Student: What are the two sequences?

The target, a DsrE family protein from Bacillota: MEKSNRLYILWTNADILTADKMVMMYATNSMLNQWWEEVTVIIWGATAKLVAENDLIQTKIKIAQHAGVHFSACKACVDQLGVTDKIAELGIEVMYWGEGLTNLL

The starting nanobody (VHH): DVQLVESGGGSVQAGGSLRLSCAASGRISDLAVAAWFRQAPGKEREFVVAILPEFDYSSYADSVKGRFTISVDNAKDTVYLQMNSLKPEDTAVYYCAARYLEDEPPRRYAYWGLGTQVTVSS

Predicted structure:
């Protein structure tokens, strides 16, 4: 029986091919296919800089958001990297994930 | 409240074509995603295709790639599924589903039609 039909993806690899072909494609298709009831992508570490600076990745995030994927960025990461305002402009939640991630693991 | 109404189902011989329509009572210009699912007797409902109209982005199940095409007509508030080269395995009730731009993540499809029967005989 069941456990939650919620998927959390911890996105920590800033390689553009991995982001596009593994993270964004799986998250988007998971929601489109209803493989999960909810999908949340957590933007962590250097990935926050990739999201803030790369137009292709920003477009893929918007596509995933339209499919229903939720994005959340670690506040400590985005503050330390100086990209908080840009991340928020993309419609991405910014919150502290230290305890939250610990509880998921 | 948005309603989705499918039409265009029917019976056809293998190799034939059908076009399904999904009429929305609301404006489809506000859609984030529209999709078709299908359910054969005794099986779970399965994904067929989705379109994100703002991005000219569509995603097809492997079993229908090259044979089925989804499209949207904003003027008629209608989503279409063109089904070509039909096979007996495509026999199912086909459902239209939608998610609107105002629906916040992480929401799935909020609205579903009641379905239209497609029967493909050999």
């Amino acid at each position: 029986m069941e456990k939650s039909n919620r998927l959390y993806i911890l996105w920590t690899n800033a390689d553009i091919l991995t982001a596009d072909k593994m993270v964004m494609m799986y998250a988007t298709n998971s929601m489109l296919n209803q493989w999960w009831e909810e999908v949340t992508v957590i933007i962590w570490g250097a990935t926050a800089k990739l999201v803030a600076e790369n137009d292709l990745i920003q477009t893929k995030i918007k596509i995933a958001q339209h499919a229903g994927v939720h994005f959340s960025a670690c506040k400590a990461c985005v503050d330390q990297l100086g990209v908080t305002d840009k991340i928020a402009e993309l419609g991405i939640e910014v919150m502290y994930w230290g305890e939250g991630l610990t509880n998921l693991l | 409240d948005v309603q989705l109404v499918e039409s265009g189902g029917g019976s056809v011989q293998a190799g034939g074509s059908l076009r399904l329509s999904c009429a929305a009572s609301g404006r489809i210009s506000d859609l984030a995603v529209a999709a078709w699912f299908r359910q054969a007797p005794g099986k779970e409902r399965e994904f067929v295709v989705a379109i994100l109209p703002e991005f000219d982005y569509s995603s097809y199940a492997d079993s229908v790639k090259g044979r089925f095409t989804i499209s949207v007509d904003n003027a008629k508030d209608t989503v279409y599924l063109q089904m070509n080269s039909l096979k007996p395995e495509d026999t199912a009730v086909y459902y239209c589903a939608a998610r609107y731009l105002e629906d916040e993540p992480p929401r799935r499809y909020a609205y579903w039609g009641l379905g239209t029967q497609v029967t493909v005989s050999s």

Where do they meet?

Tutor: On a mostly helical surface that includes the target's Leu32, Ile63 and His66, beside a loop carrying Gln34 and Glu37. The binder reaches it with all three CDR loops and its framework residues Phe37 and Phe47. Numbering is sequential along each chain, rather than by an antibody scheme. Every structure and outcome here is a computational prediction, with no experimental measurement behind it.

Student: Each trial mutates the parent sequence, the best binder so far. What happens with Ala32Trp in CDR1 and Pro106Ala in CDR3?

Tutor: The calculation has no real preference, so the parent stays. Tryptophan rests against the target's His66 as alanine did, and position 106 has no lasting contact either way. The extra bulk seems tolerated without offering an advantage.

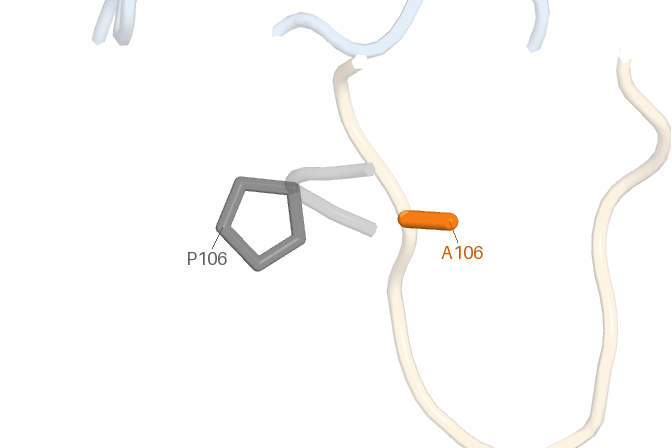
Pro106Ala, with the old side chain gray and the new one orange; target residues, blue in the close-ups, are too distant to appear here. Dashes in these pictures mark polar contacts in a single prediction; a bond that most other predictions lack is treated as absent in the text.

Student: And Leu52Gly in CDR2, with Arg99Thr and Arg107Thr in CDR3?

Tutor: They are strongly disfavored by the calculation, which finds no reliable pose. In the parent, Leu52 lies against the target's Leu32, Ile63 and His66, Arg99 hydrogen-bonds to the His66 backbone, and Arg107 only grazes the surface. Glycine has no side chain to pack, and threonine lacks arginine's reach, so either loss could matter.

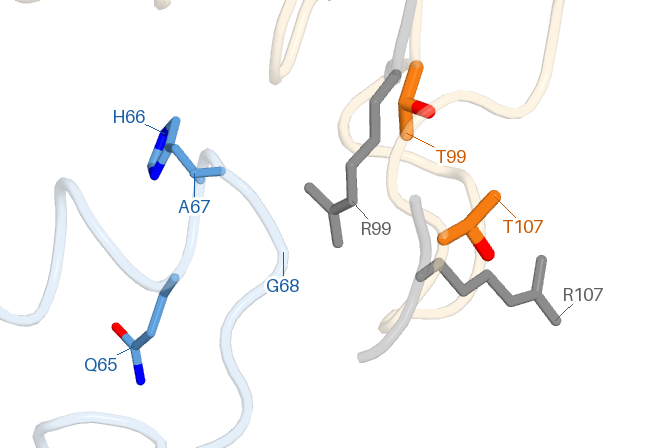
Arg107Thr and Arg99Thr laid onto the parent's pose, near target Gln65, His66, Ala67 and Gly68.

Student: What about Phe55Trp and Tyr57Asn in CDR2, plus Pro106Leu?

Tutor: The calculation heavily disfavors them and cannot place the binder with confidence. The parent's Phe55 covers the target's Lys62, Ile63 and His66, while Tyr57 covers Thr28 and Ile63. Enlarging one ring and removing the other may spoil that fit.

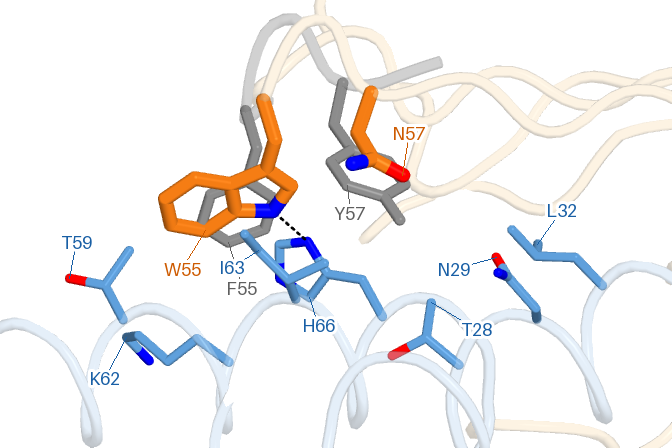
Phe55Trp and Tyr57Asn, with target Thr28, Asn29, Leu32, Thr59, Lys62, Ile63 and His66.

Student: How do Glu54Leu in CDR2 and Tyr100Thr and Tyr109Phe in CDR3 fare?

Tutor: They come out about even, leaving the parent in place. Leu54 trades a hydrogen bond to the target's His66 for packing. Without its hydroxyl, residue 109 loses its bond to the target's Leu32 backbone, and position 100 makes no stable contact before or after. The binder's Arg108 loses its salt bridge to Glu37, but Tyr57 gains contacts with Asn29 and Leu32, so the changes may cancel.

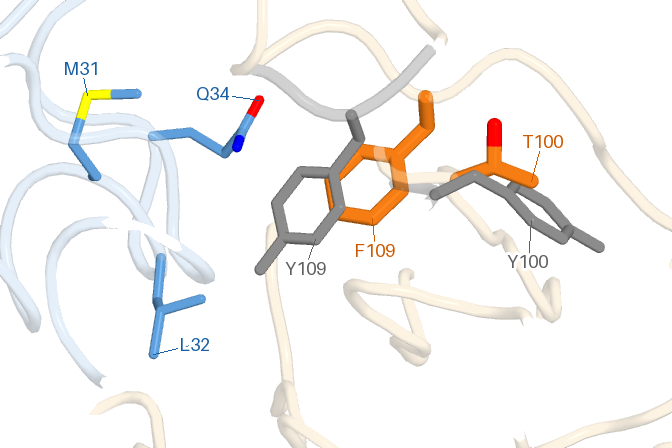
Tyr109Phe and Tyr100Thr, with target Met31, Leu32 and Gln34.

Student: What of Leu101Val and Arg108Ser, both in CDR3?

Tutor: Neither favored nor disfavored, so they are not kept. The shorter Val101 hardly reaches the target's His66. Ser108 gives up the salt bridge to Glu37 and instead touches the target's Met31, hydrogen-bonding to its backbone. That salt bridge looks replaceable.

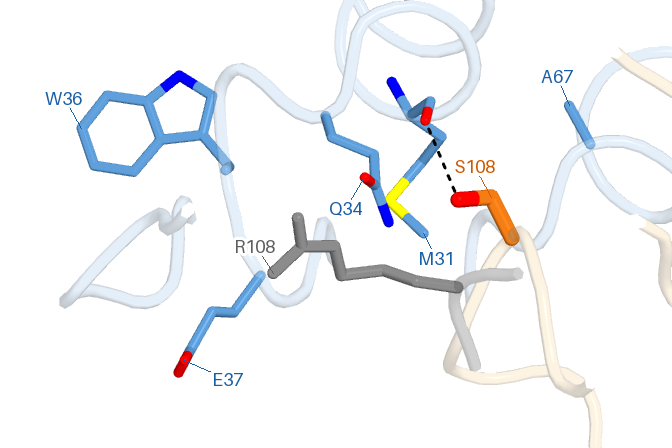
Arg108Ser, with target Met31, Gln34, Trp36, Glu37 and Ala67.

Student: Suppose we take Ala32Thr, Phe55Asn and Arg99Leu?

Tutor: That set is sharply disfavored, with no dependable pose. All three parent residues touch the target's His66. Asparagine offers little of a ring's nonpolar surface, and leucine's side chain cannot donate arginine's hydrogen bond, but their effects cannot be separated.

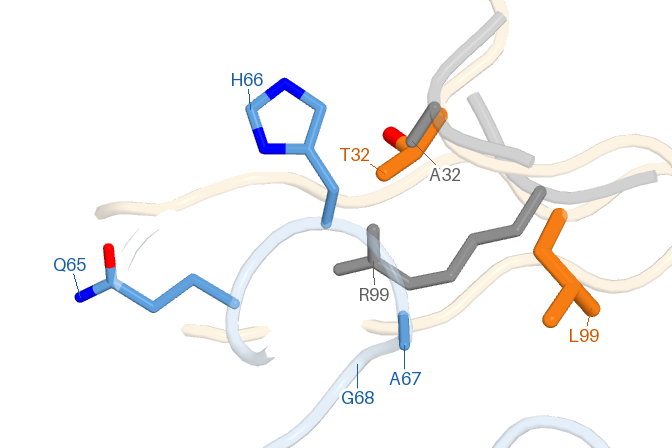
Arg99Leu and Ala32Thr laid onto the parent's pose, near target Gln65, His66, Ala67 and Gly68.

Student: And Val33Ile in CDR1, with Arg99Gln and Tyr109Phe?

Tutor: The calculation disfavors these by a wide margin and leaves the pose uncertain. Tyr109Phe appeared earlier in a neutral set, so suspicion falls on the others. Isoleucine might crowd the target's Leu32, which Val33 touches, or glutamine might be too short to bond to the His66 backbone.

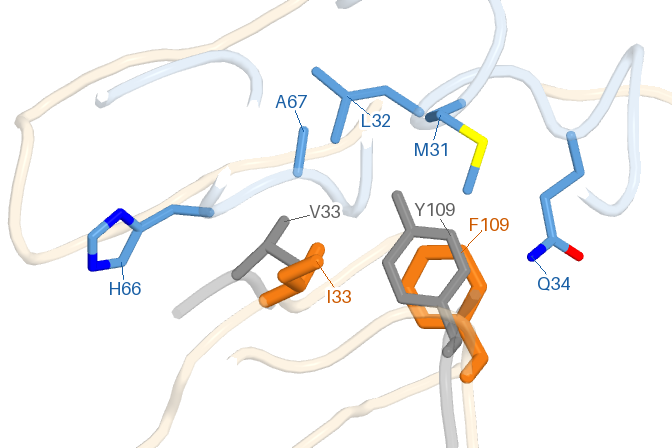
Tyr109Phe and Val33Ile, with target Met31, Leu32, Gln34, His66 and Ala67.

Student: What do Leu52Pro and Glu54Leu do together?

Tutor: This pair is favored by the calculation and enters the parent sequence. Both new residues only brush the target: Pro52 loses leucine's close packing, and Leu54 loses glutamate's hydrogen bond to His66. The gains lie nearby, as the binder's Tyr57 bonds to Asn29 and joins Ser59 against the target's Leu32. Perhaps CDR2 settles better as a whole.

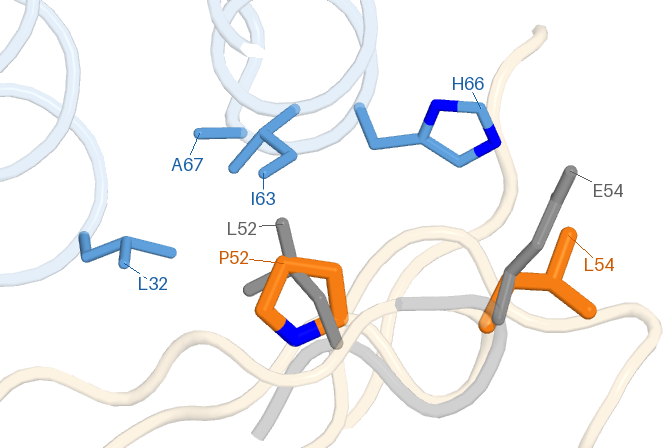
Leu52Pro and Glu54Leu, with target Leu32, Ile63, His66 and Ala67.

Student: From that parent, how about Arg99Ser, Pro106Asp and Tyr109Asn?

Tutor: They are strongly disfavored, and no convincing pose emerges. Serine is probably too short for Arg99's bond to the target's His66 backbone, and asparagine removes the ring lying on Gln34. Pro106 has no persistent contact, though replacing it could loosen CDR3.

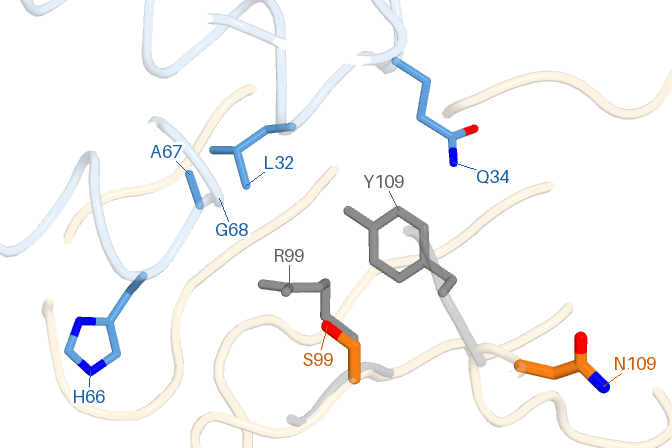
Arg99Ser and Tyr109Asn laid onto the parent's pose, near target Leu32, Gln34, His66, Ala67 and Gly68.

Student: And Tyr57Ala, Arg99Val and Arg108Tyr?

Tutor: Heavily disfavored by the calculation, again without a trustworthy pose. Alanine strips away Tyr57's packing and its bond to the target's Asn29, and valine cannot supply Arg99's hydrogen bond. In this parent Arg108 also bonds to the backbone of the target's Gln34, Trp36 and Glu37, so several anchors are changed at once.

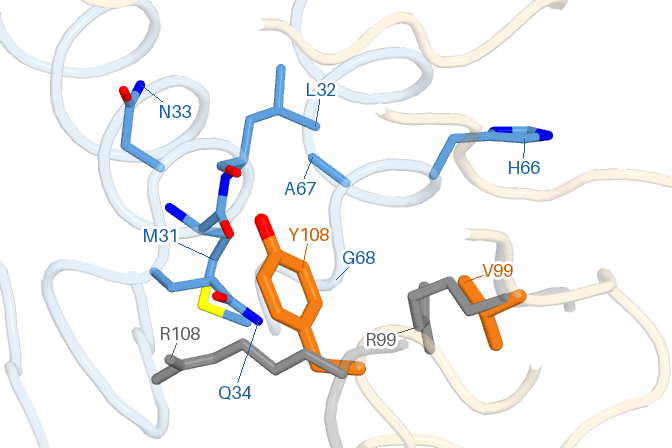
Arg108Tyr and Arg99Val laid onto the parent's pose, near target Met31 to Gln34 and His66 to Gly68.

Student: Where do Pro52Val, Phe55Leu and Arg99Val lead?

Tutor: To a strongly disfavored design with a shifted pose. Val52 packs against the target's Ile63, while Leu55 leaves Lys62 and His66 for Lys60, keeping Ile63. Val99 touches His66 without arginine's hydrogen bond, and the binder's Tyr57 slips off Leu32 and Ile63. The new contacts apparently do not make up for the old arrangement.

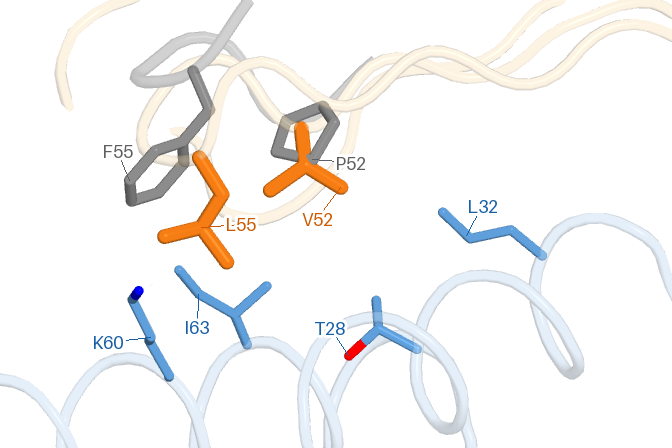
Phe55Leu and Pro52Val, with the old binder laid onto the new pose, near target Thr28, Leu32, Lys60 and Ile63.

Student: What about Pro52Val with Leu101Phe and Arg107Asn?

Tutor: The calculation favors them, and all three are carried forward. Val52 packs against the target's His66, which proline only skimmed, and the broader Phe101 covers Gln65 as well as His66. Residue 107, previously without a stable contact, now meets Glu37 and bonds through its backbone to Gln34. The binder's Phe55 also reaches Thr59. Fuller coverage plausibly helps, though no single mutation can claim the gain.

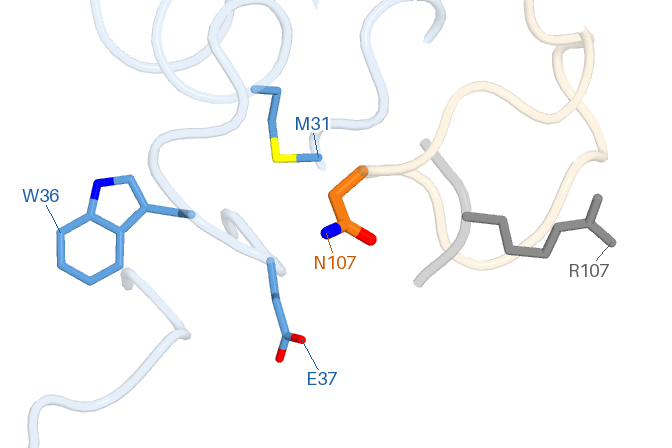
Arg107Asn, with the old binder laid onto the new pose, near target Met31, Trp36 and Glu37.

Student: How do Val33Thr and the CDR3 mutation Glu104Arg compare with that parent?

Tutor: They are favored, and the parent sequence takes both. Thr33 touches the target's Leu32 more lightly than valine did, and position 104 has no lasting contact with either charge, so their own contacts don't explain the gain. Elsewhere, the binder's Phe47 adds packing on Gln34, Val52 on Ala67 and Tyr57 on Asn29.

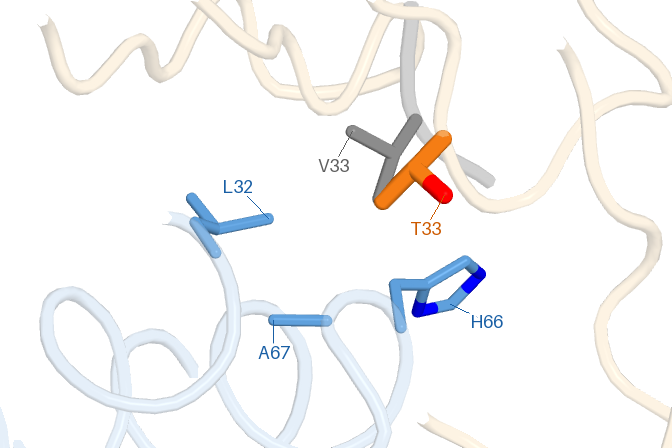
Val33Thr, with target Leu32, His66 and Ala67.

Student: And Ala32Gly with the CDR2 mutation Ala50Arg?

Tutor: The calculation sharply disfavors the pair and settles on no reliable pose. The parent's Ala50 sits against the target's Leu32, where a long, charged arginine would probably fit badly. Glycine also removes the methyl group that touches the target's His66.

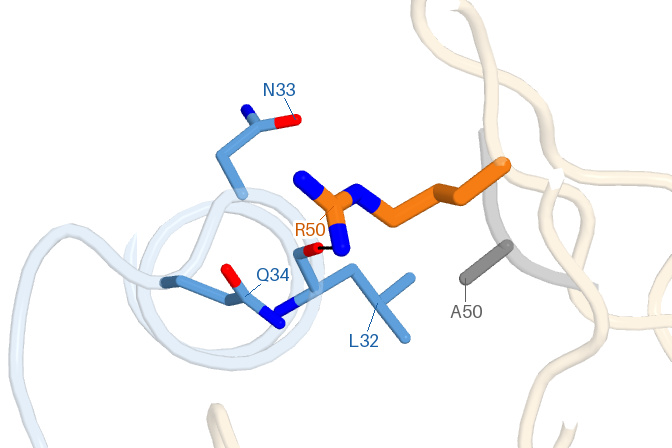
Ala50Arg, with target Leu32, Asn33 and Gln34.

Student: What happens with Phe55Ser and Tyr109Lys?

Tutor: They are strongly disfavored, and the pose moves. Ser55 keeps the target's Ile63 and hydrogen-bonds to His66, but loses Thr59 and Lys62. Lys109 finds no stable partner, though tyrosine only grazed Gln34. A hydrogen bond seems a poor exchange for the broad ring at 55.

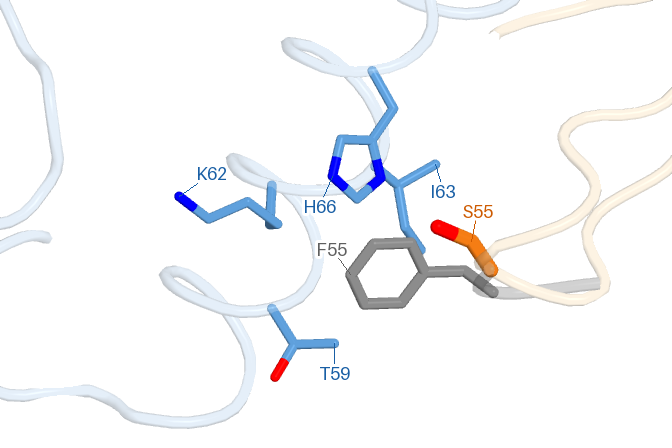
Phe55Ser, with target Thr59, Lys62, Ile63 and His66.

Student: And Val52Met with Phe55Gln?

Tutor: These are disfavored by a large margin. Met52 keeps valine's contacts and adds the target's Ile63, but Gln55 no longer covers Thr59 or Lys62. The binder's Tyr57 loses its packing on Asn29, and Ser59 leaves Leu32. New CDR3 contacts evidently do not compensate.

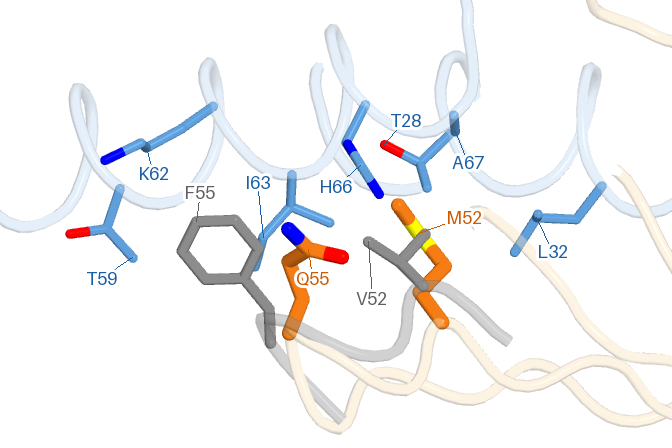
Val52Met and Phe55Gln, with target Thr28, Leu32, Thr59, Lys62, Ile63, His66 and Ala67.

Student: How about Val52Leu and Phe55Leu?

Tutor: The calculation strongly disfavors them too. Leu52 trades the target's Leu32 for Ile63, and Leu55 keeps Lys62, Ile63 and His66 but loses Thr59. Both remain hydrophobic, which suggests that shape matters here as well as greasiness.

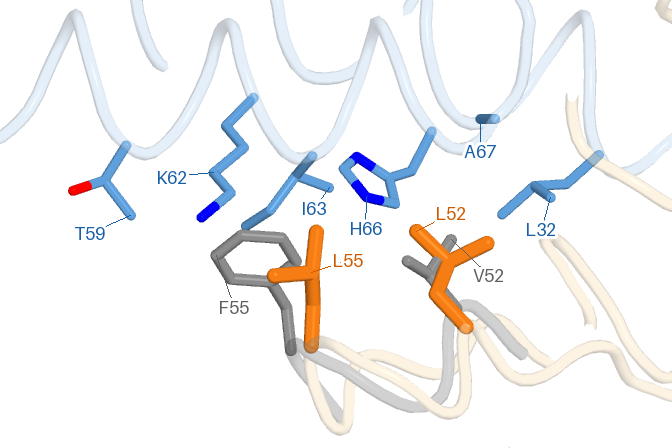
Phe55Leu and Val52Leu, with target Leu32, Thr59, Lys62, Ile63, His66 and Ala67.

Student: And Tyr57Asn with Tyr109Trp?

Tutor: That pair is heavily disfavored by the calculation. Asn57 touches only the target's Ile63, losing tyrosine's packing on Thr28, Asn29 and Leu32 and its hydrogen bond to Asn29. Trp109 remains at the fringe, like the tyrosine before it, so position 57 is the likelier cause.

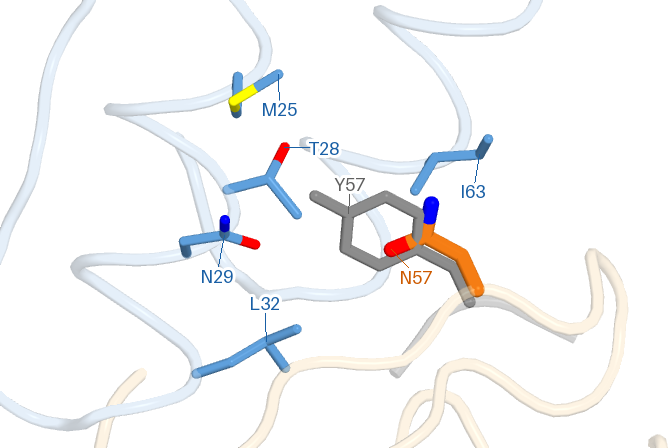
Tyr57Asn, with target Met25, Thr28, Asn29, Leu32 and Ile63.

Student: Which design is best overall?

Tutor: The one carrying Val33Thr, Leu52Val, Glu54Leu, Leu101Phe, Glu104Arg and Arg107Asn. The calculation strongly favors it over the start, and its predicted interface is confident.

Its sequence: DVQLVESGGGSVQAGGSLRLSCAASGRISDLATAAWFRQAPGKEREFVVAIVPLFDYSSYADSVKGRFTISVDNAKDTVYLQMNSLKPEDTAVYYCAARYFEDRPPNRYAYWGLGTQVTVSS

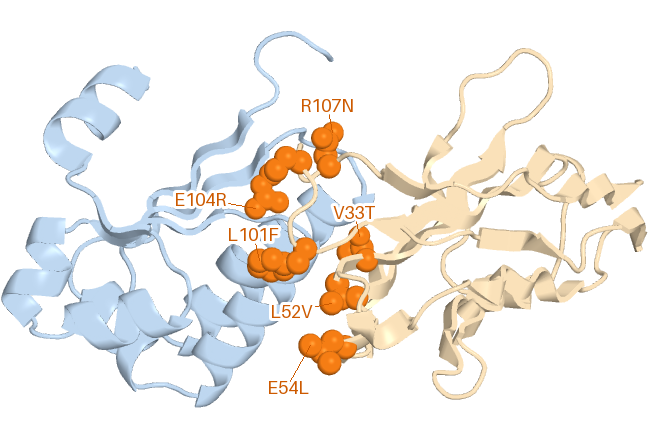
The final complex, with the target pale blue, the binder pale orange and side chains that differ from the start as orange spheres.

Student: So what does this target want from a binder?

Tutor: The predictions favor nonpolar and aromatic cover over the target's Leu32, Ile63 and His66, supported by hydrogen bonds. On the binder, that means phenylalanine at 55 spanning Thr59, Lys62, Ile63 and His66, tyrosine at 57 packing and bonding to Asn29, and arginine at 99 reaching the His66 backbone. Every trial replacing one of these is strongly disfavored, although each includes other mutations.

Around them, the favored design has a small alanine at 50, a compact valine at 52 and a ring at 101 over Gln65 and His66. Its framework Phe37 and Phe47 lie against the target's Gln34, to which the backbone of Asn107 bonds. Positions 32, 108 and 109 accept some change.

The predictions argue against shrinking or swapping the rings at 55 and 57, shortening Arg99 and, more tentatively, putting a bulky charged residue at 50, against the target's Leu32.